The target is a bacterial nucleotidyltransferase domain-containing protein.

Target sequence: MKEEITPVQTAREGIRSVLERHPEIRIALLFGSLASREARTDSDLDLAVAADQPLSAGLKGALIAELAQATGRPVDLVDLRTAAGLVLKEALTTGMRLRVTDHALLAGLVTRMWFDEADFEPYRRRILEARRKQWIGG

Starting minibinder sequence: PTLKERILAQMRGLLKQPVSKSIREILRLRVDAAEHMEDPKDVEAHAGPMQMHIRYARRALAQ

Folding the sequences together gives this model.
């Protein structure tokens, strides 16, 4: 009986090879089905990243192409700087951390996730309403 | 003690209290991130949000 390489182990090696070429990526989180116990050989690659700035269209396209080539999988690439709601929460709370080289950036993402949470929603709504009242004169 | 040490102690103390699952989950992420902040300027930049969350969690416990 031959030993079987797990889907997540193969994907991680491919992802790491791509990340080595992109030091501007400070955070990389593998999430979704591939990061779960339900990972399959045909599971999509769900990767969330944060770079020094929001991903340009060019960089996002290059990362998707390189990741697809390195892993042989369809790629869903999420920019943590622009993600919101359940996607941001899922990536941060359940994601497998493949890279974290900027912990202050991580802290900022956690703060934004907290502002998006239902526990904080009534407070956030009051802040937004106050800002709109400041602009009534316009 | 440093600003970092004070804030971490407060968050770690709250994690020992019966806070809600959602508060506990986020506080754990904050502690992990703050523990790895070596530059004091990063701590200063994020102190406000951390202290706000500490106050929020304390109010929730008082109810």

All structures and outcomes described here come from computation, and none has been measured in an experiment.

## Round 1: P49S

What does P49S, in helix 3 of the binder, do to the starting design?

Prediction: Computed binding goes down. P49 rests against target T111, and with serine the binder has no reliable placement, perhaps because a small polar side chain replaces that nonpolar contact poorly. The starting design remains the parent sequence.

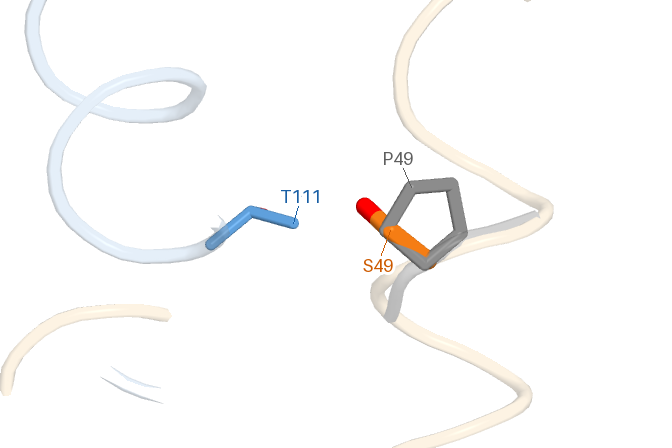
P49S overlaid on the parent's pose near target T111, with the old side chain in gray, the new one in orange and the target in blue. Only one of the repeated predictions is pictured each time, with dashes for its possible hydrogen bonds; the discussion ignores those that don't recur across predictions.

## Round 2: E25W+P49R

How does E25W+P49R, which enlarges side chains in helices 2 and 3, compare?

Prediction: The pair underperforms in silico and is dropped. In the parent sequence, E25 touches target T93 and P49 touches T111, but the variant cannot be placed with confidence. Either bulky substitution could be responsible.

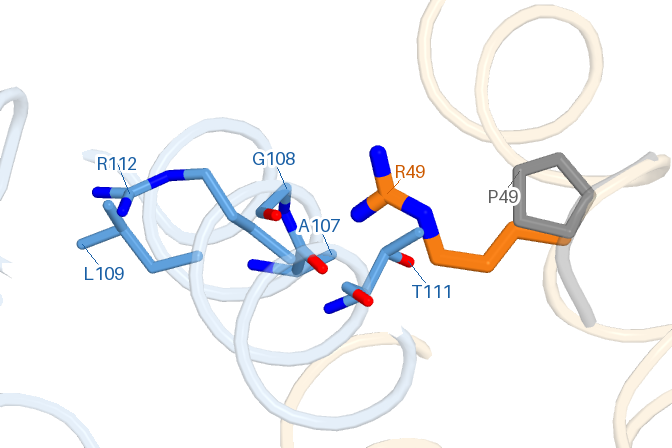
P49R overlaid on the parent's pose, with target A107, G108, L109, T111 and R112.

## Round 3: H36G

What happens when H36G removes a side chain from helix 2?

Prediction: Predicted affinity is much higher. H36 lay against target H103, whereas G36 hydrogen-bonds to it through the backbone. Binder M37 gains packing against H103, as do R30 against target V110 and D32 against target R97. Removing the ring probably lets the helix settle closer. H36G enters the parent sequence.

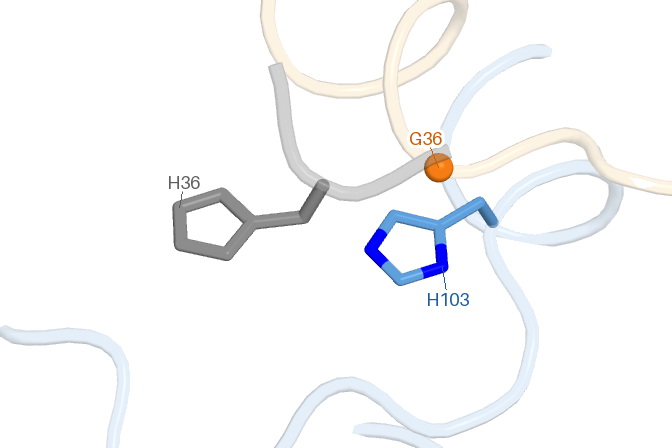
H36G beside target H103.

## Round 4: I26L

Does I26L, an exchange of isomers in helix 2, matter?

Prediction: The variant is far inferior by the score. I26 contacts target M113 and W114, while leucine keeps only M113. A new hydrogen bond from binder R30 to the backbone of target A107 does not compensate. Where the side chain branches seems to matter, and I26 stays.

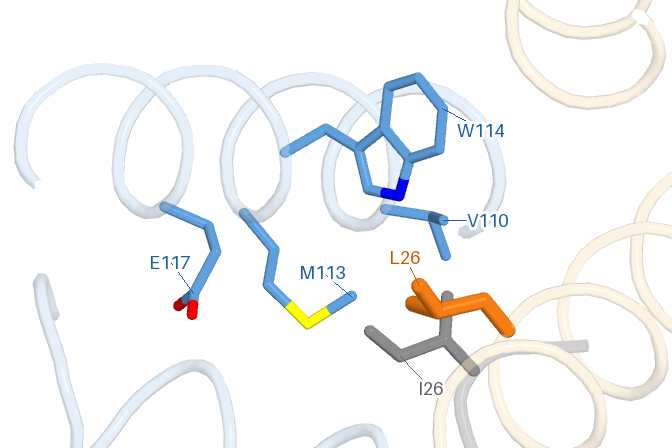
I26L among target V110, M113, W114 and E117.

## Round 5: I26F

What about an aromatic ring at the same position, with I26F?

Prediction: Computed binding drops sharply, so I26 is kept. Phenylalanine retains target M113 and W114 and also reaches E117, so lost contacts do not explain the result. Like leucine, it lacks isoleucine's branch at the beta carbon, next to the backbone, which may affect the fit.

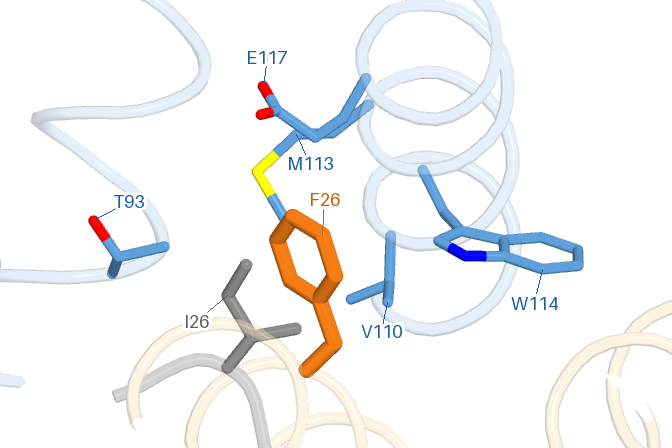
I26F with target T93, V110, M113, W114 and E117.

## Round 6: H46R

How does the binder respond to H46R in helix 3?

Prediction: The predicted effect is strongly negative. H46 sits against target A104 and A107 and hydrogen-bonds to the A104 backbone. Arginine yields no dependable pose, possibly because a long, charged side chain is hard to fit against these small nonpolar residues. The parent sequence is unchanged.

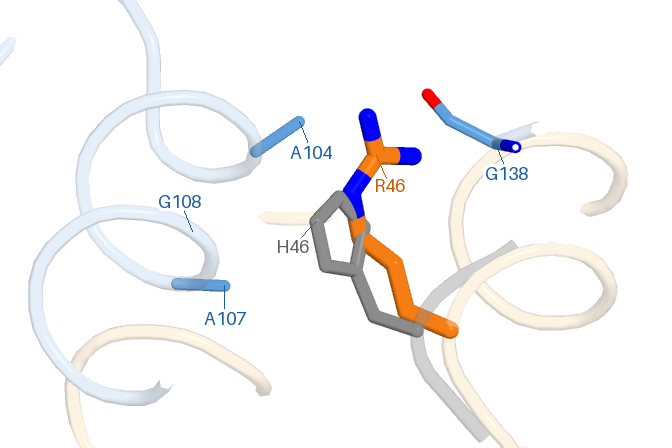
H46R overlaid on the parent's pose, with target A104, A107, G108 and G138.

## Round 7: D42F

What follows when D42F replaces an acid in helix 3 with a hydrophobic ring?

Prediction: Predicted affinity is much lower, and D42 is retained. Aspartate contacts target A104, while the variant finds no convincing bound arrangement. A nonpolar neighbor does not guarantee room for a large ring, so crowding is one possible cause.

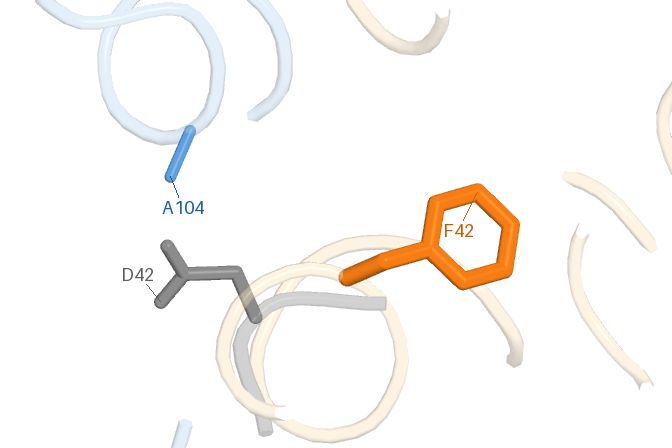
D42F overlaid on the parent's pose beside target A104.

## Round 8: D42F+R55V

Does a second helix 3 mutation, in D42F+R55V, change the picture?

Prediction: This pair also underperforms heavily in silico and is discarded. R55 has no stable contact with the target, and the variant's placement is again uncertain. D42F alone was enough for a large loss, so little can be concluded about valine except that it brings no rescue.

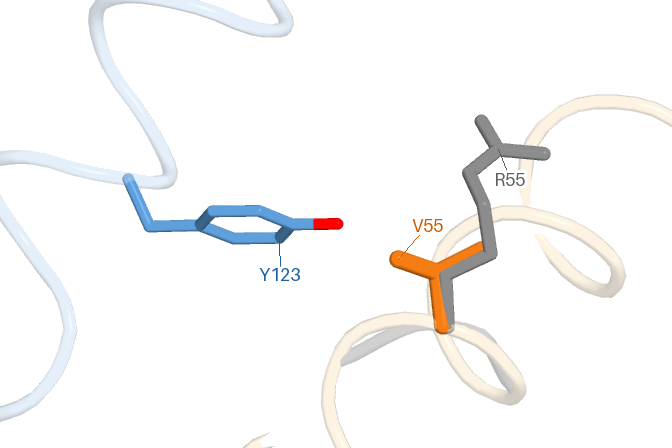
R55V overlaid on the parent's pose near target Y123.

## Round 9: M37I+Y56I

What is the effect of M37I+Y56I, in the loop after helix 2 and in helix 3?

Prediction: Computed binding falls steeply. M37 lies against target H103, and Y56 against the aromatic target residues W114, F120 and Y123. No trustworthy complex emerges with the isoleucines, which may lack the reach for these contacts. Their effects cannot be separated, and neither is kept.

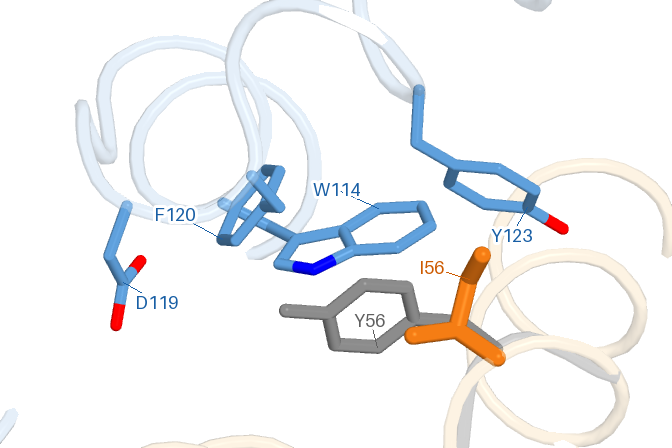
Y56I overlaid on the parent's pose, with target W114, D119, F120 and Y123.

## Round 10: R30Y

How does R30Y, trading a positive charge for a ring in helix 2, fare?

Prediction: It outperforms the parent sequence in silico and is carried forward. Tyrosine preserves arginine's packing against target V110 and T111 and its hydrogen bond to T111, then adds packing and a hydrogen bond with W114. The ring appears to suit this largely nonpolar patch, even though binder L29 loses target T93 and binder Y56 loses W114 and F120.

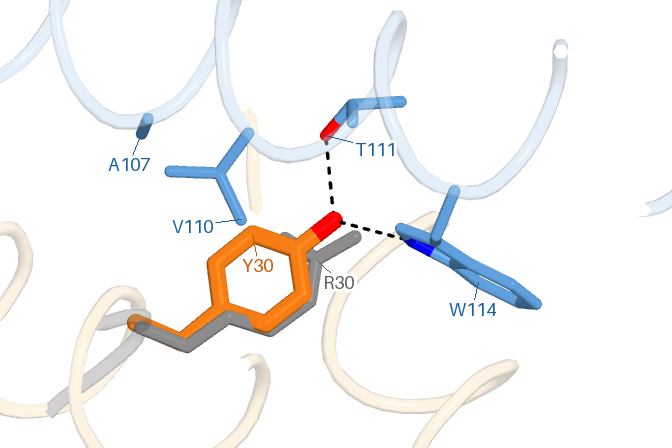
R30Y with target A107, V110, T111 and W114.

## Round 11: A33S

What does the hydroxyl added by A33S do in helix 2?

Prediction: Predicted affinity is about the same. Serine keeps alanine's contacts with target L106 and A107 and adds a hydrogen bond to the A107 backbone. That bond may only repay the cost of taking the hydroxyl out of water. A33 stays.

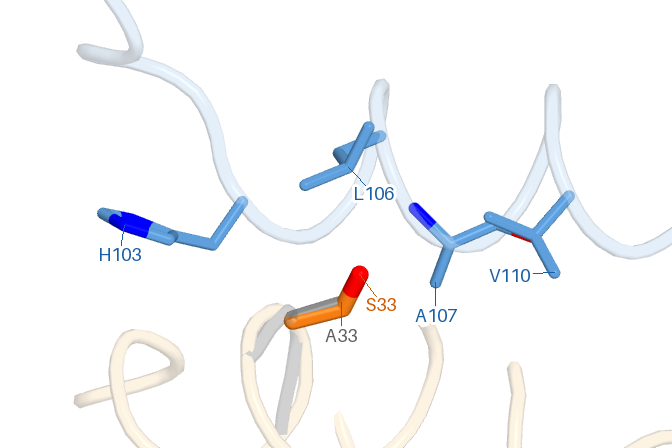
A33S with target H103, L106, A107 and V110, the parent binder overlaid on the new pose.

## Round 12: Y30F

What happens when Y30F takes the hydroxyl off the ring?

Prediction: The predicted effect is roughly neutral, and Y30 remains. Phenylalanine still meets target V110 and T111, but gives up the hydrogen bonds to T111 and W114 and the packing against W114, which binder Y56 now touches again. This suggests that the ring matters more than the hydroxyl.

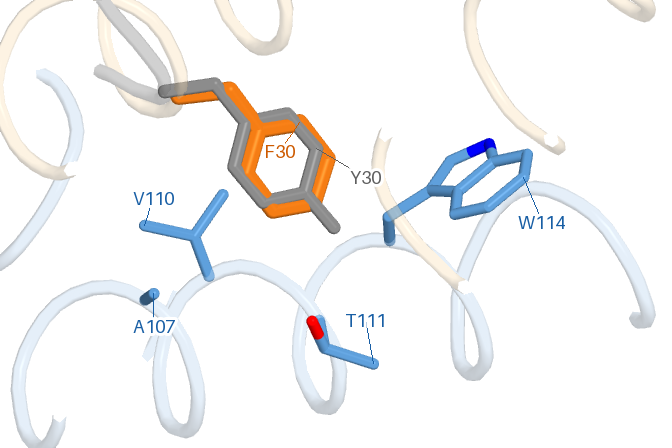
Y30F with target A107, V110, T111 and W114.

## Round 13: H46M

How does a flexible, nonpolar side chain do in helix 3, with H46M?

Prediction: The variant is about level by the score and is not adopted. Methionine loses the hydrogen bond to the backbone of target A104, but contacts A104, A107 and now G108. Binder Y30 also gains target A107, and Y56 gains target Y123. Uncharged packing seems sufficient at a position where arginine fared poorly.

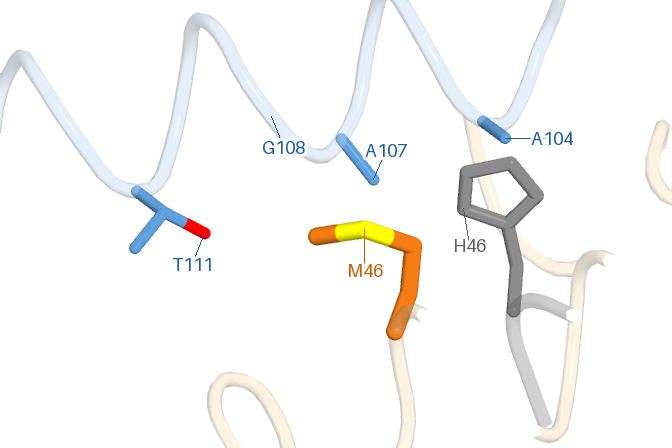
H46M with target A104, A107, G108 and T111.

## Round 14: M37A

What comes of shortening a loop side chain with M37A?

Prediction: The variant is markedly inferior by the score. Methionine leans on target H103, which alanine hardly reaches. This single mutation points to M37 as an important contact and may partly explain the result for M37I+Y56I. The parent sequence keeps methionine.

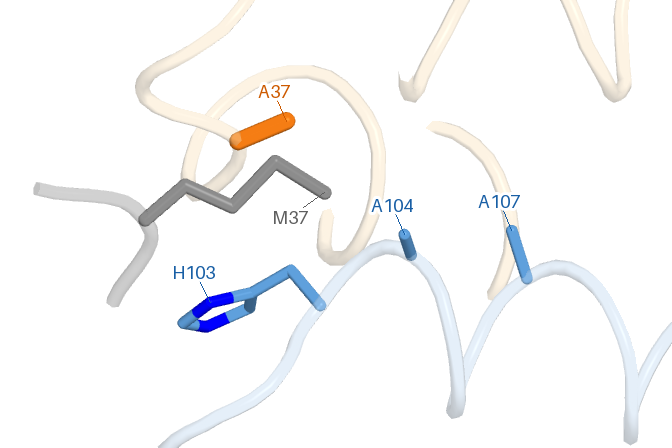
M37A near target H103, A104 and A107.

## Round 15: G36S

How does G36S, which puts a small side chain back into helix 2, compare?

Prediction: Computed binding goes far down, so G36 stays. Glycine only grazes target H103 in the current parent sequence, yet serine leaves the binder without a well-defined pose. Since histidine also ranks well below glycine, the advantage may lie in having no side chain here.

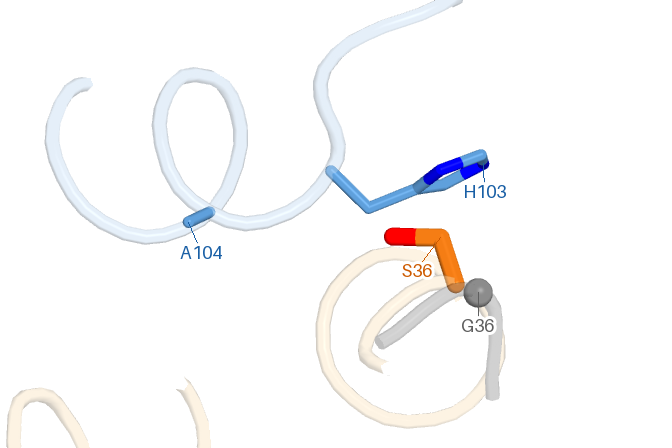
G36S overlaid on the parent's pose, with target H103 and A104.

## Round 16: D32E+M52A

What results from D32E+M52A, lengthening an acid in helix 2 and trimming a side chain in helix 3?

Prediction: Predicted affinity is higher, and both mutations join the parent sequence. E32 keeps the salt bridge to target R97, while its packing shifts from R97 to L106. A52 still touches target W114 but loses methionine's contact with F115.

Elsewhere, binder E25 gains a salt bridge to target K89, I26 reaches V110 and L29 reaches M113, while Y30 loses its contacts with W114. Helix 2 may have shifted slightly, but neither mutation can be credited alone.

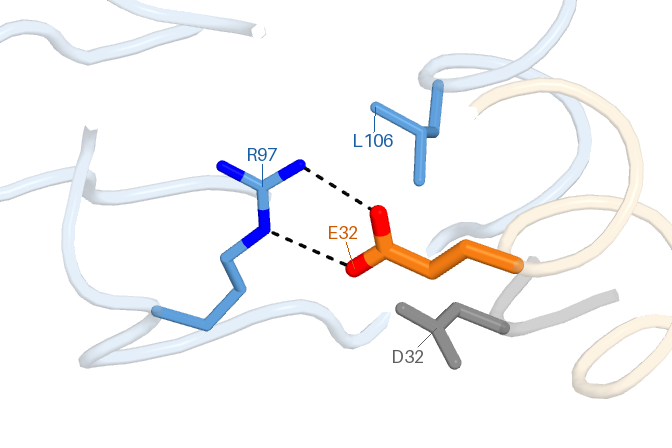
D32E with target R97 and L106.

## Round 17: E32I

What does removing that negative charge with E32I do?

Prediction: Computed binding is essentially unchanged, and E32 is retained. Isoleucine cannot form the salt bridge and only brushes target R97, H103 and L106. The contacts just gained by binder E25, I26 and L29 disappear, while Y30 recovers its packing and hydrogen bond with target W114. These changes may offset each other.

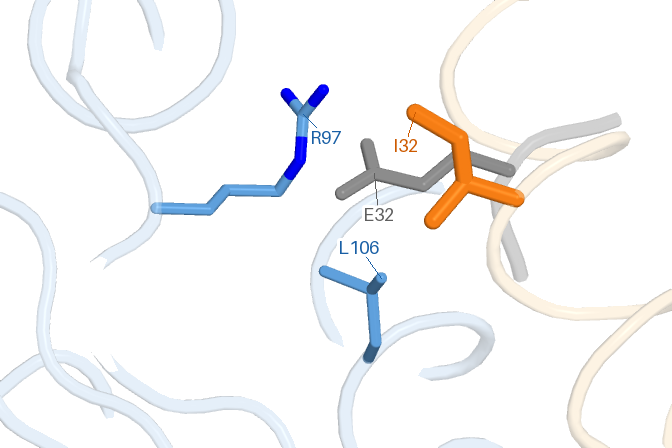
E32I with target R97 and L106.

## Round 18: I26T+H53A

How do the smaller side chains of I26T+H53A, in helices 2 and 3, perform?

Prediction: The pair roughly ties with the parent sequence in silico and is not carried forward. T26 keeps target W114 but loses V110 and M113, A53 touches W114 as histidine did, and binder S22 gains a hydrogen bond to target E117. Threonine shares isoleucine's beta branch, which could explain why it is tolerated, although H53A might mask a cost.

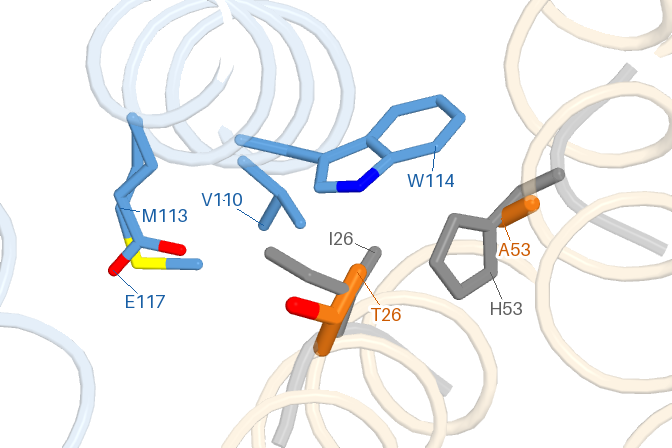
I26T+H53A with target V110, M113, W114 and E117.

## Round 19: A33Y

What happens when A33Y places a large ring in helix 2?

Prediction: The predicted effect is severely negative, and A33 stays. Alanine nestles against target L106 and A107, whereas tyrosine gives no credible pose. With serine tolerated here, lack of space is the likely explanation.

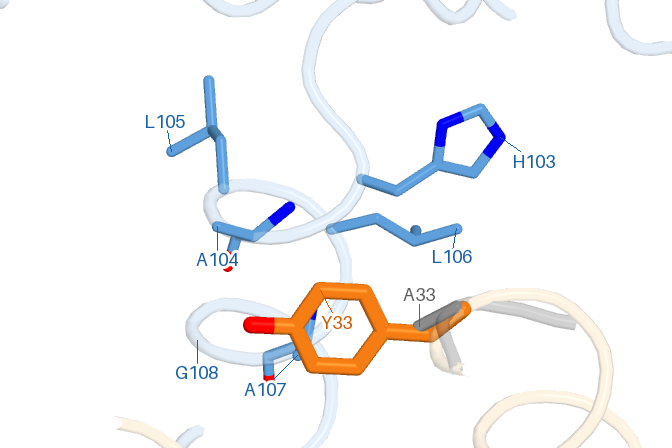
A33Y overlaid on the parent's pose, with target H103 through G108.

## What the predictions favor

The best design is the one from round 16. It carries R30Y+D32E+H36G+M52A, is far superior to the start by the score, and has a confidently predicted interface.

Final sequence: PTLKERILAQMRGLLKQPVSKSIREILRLYVEAAEGMEDPKDVEAHAGPMQAHIRYARRALAQ

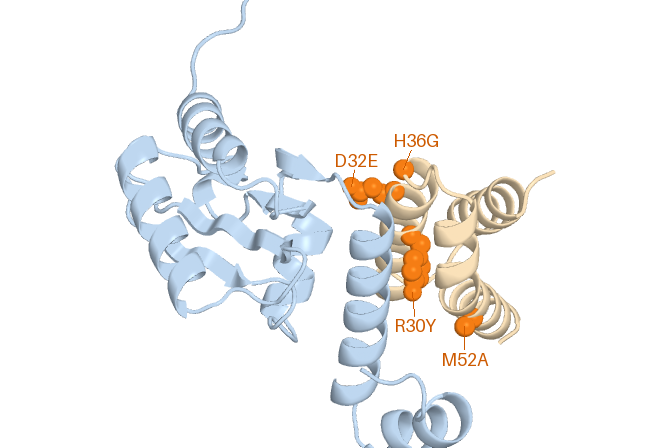
The final complex, with the target in pale blue, the binder in pale orange and side chains that differ from the start as orange spheres.

The predictions favor a binder whose helices 2 and 3 fit closely against the target helix that includes H103 through W114. Near target H103 to A107, they prefer glycine at binder position 36, alanine or serine at 33, methionine at 37, and histidine or methionine at 46. Around target V110 to W114, they favor an aromatic ring at 30 and isoleucine at 26, where beta branching may be the key feature. Binder L29, P49, A52, H53 and Y56 supply further packing. Salt bridges from E25 and E32 to target K89 and R97 are present, but appear dispensable.

The mutations to avoid, by these predictions, are serine or histidine at 36, large rings at 33 or 42, leucine or phenylalanine at 26, alanine at 37, arginine at 46 and serine at 49. Overall, computed binding seems to depend more on side-chain size and shape than on added hydrogen bonds.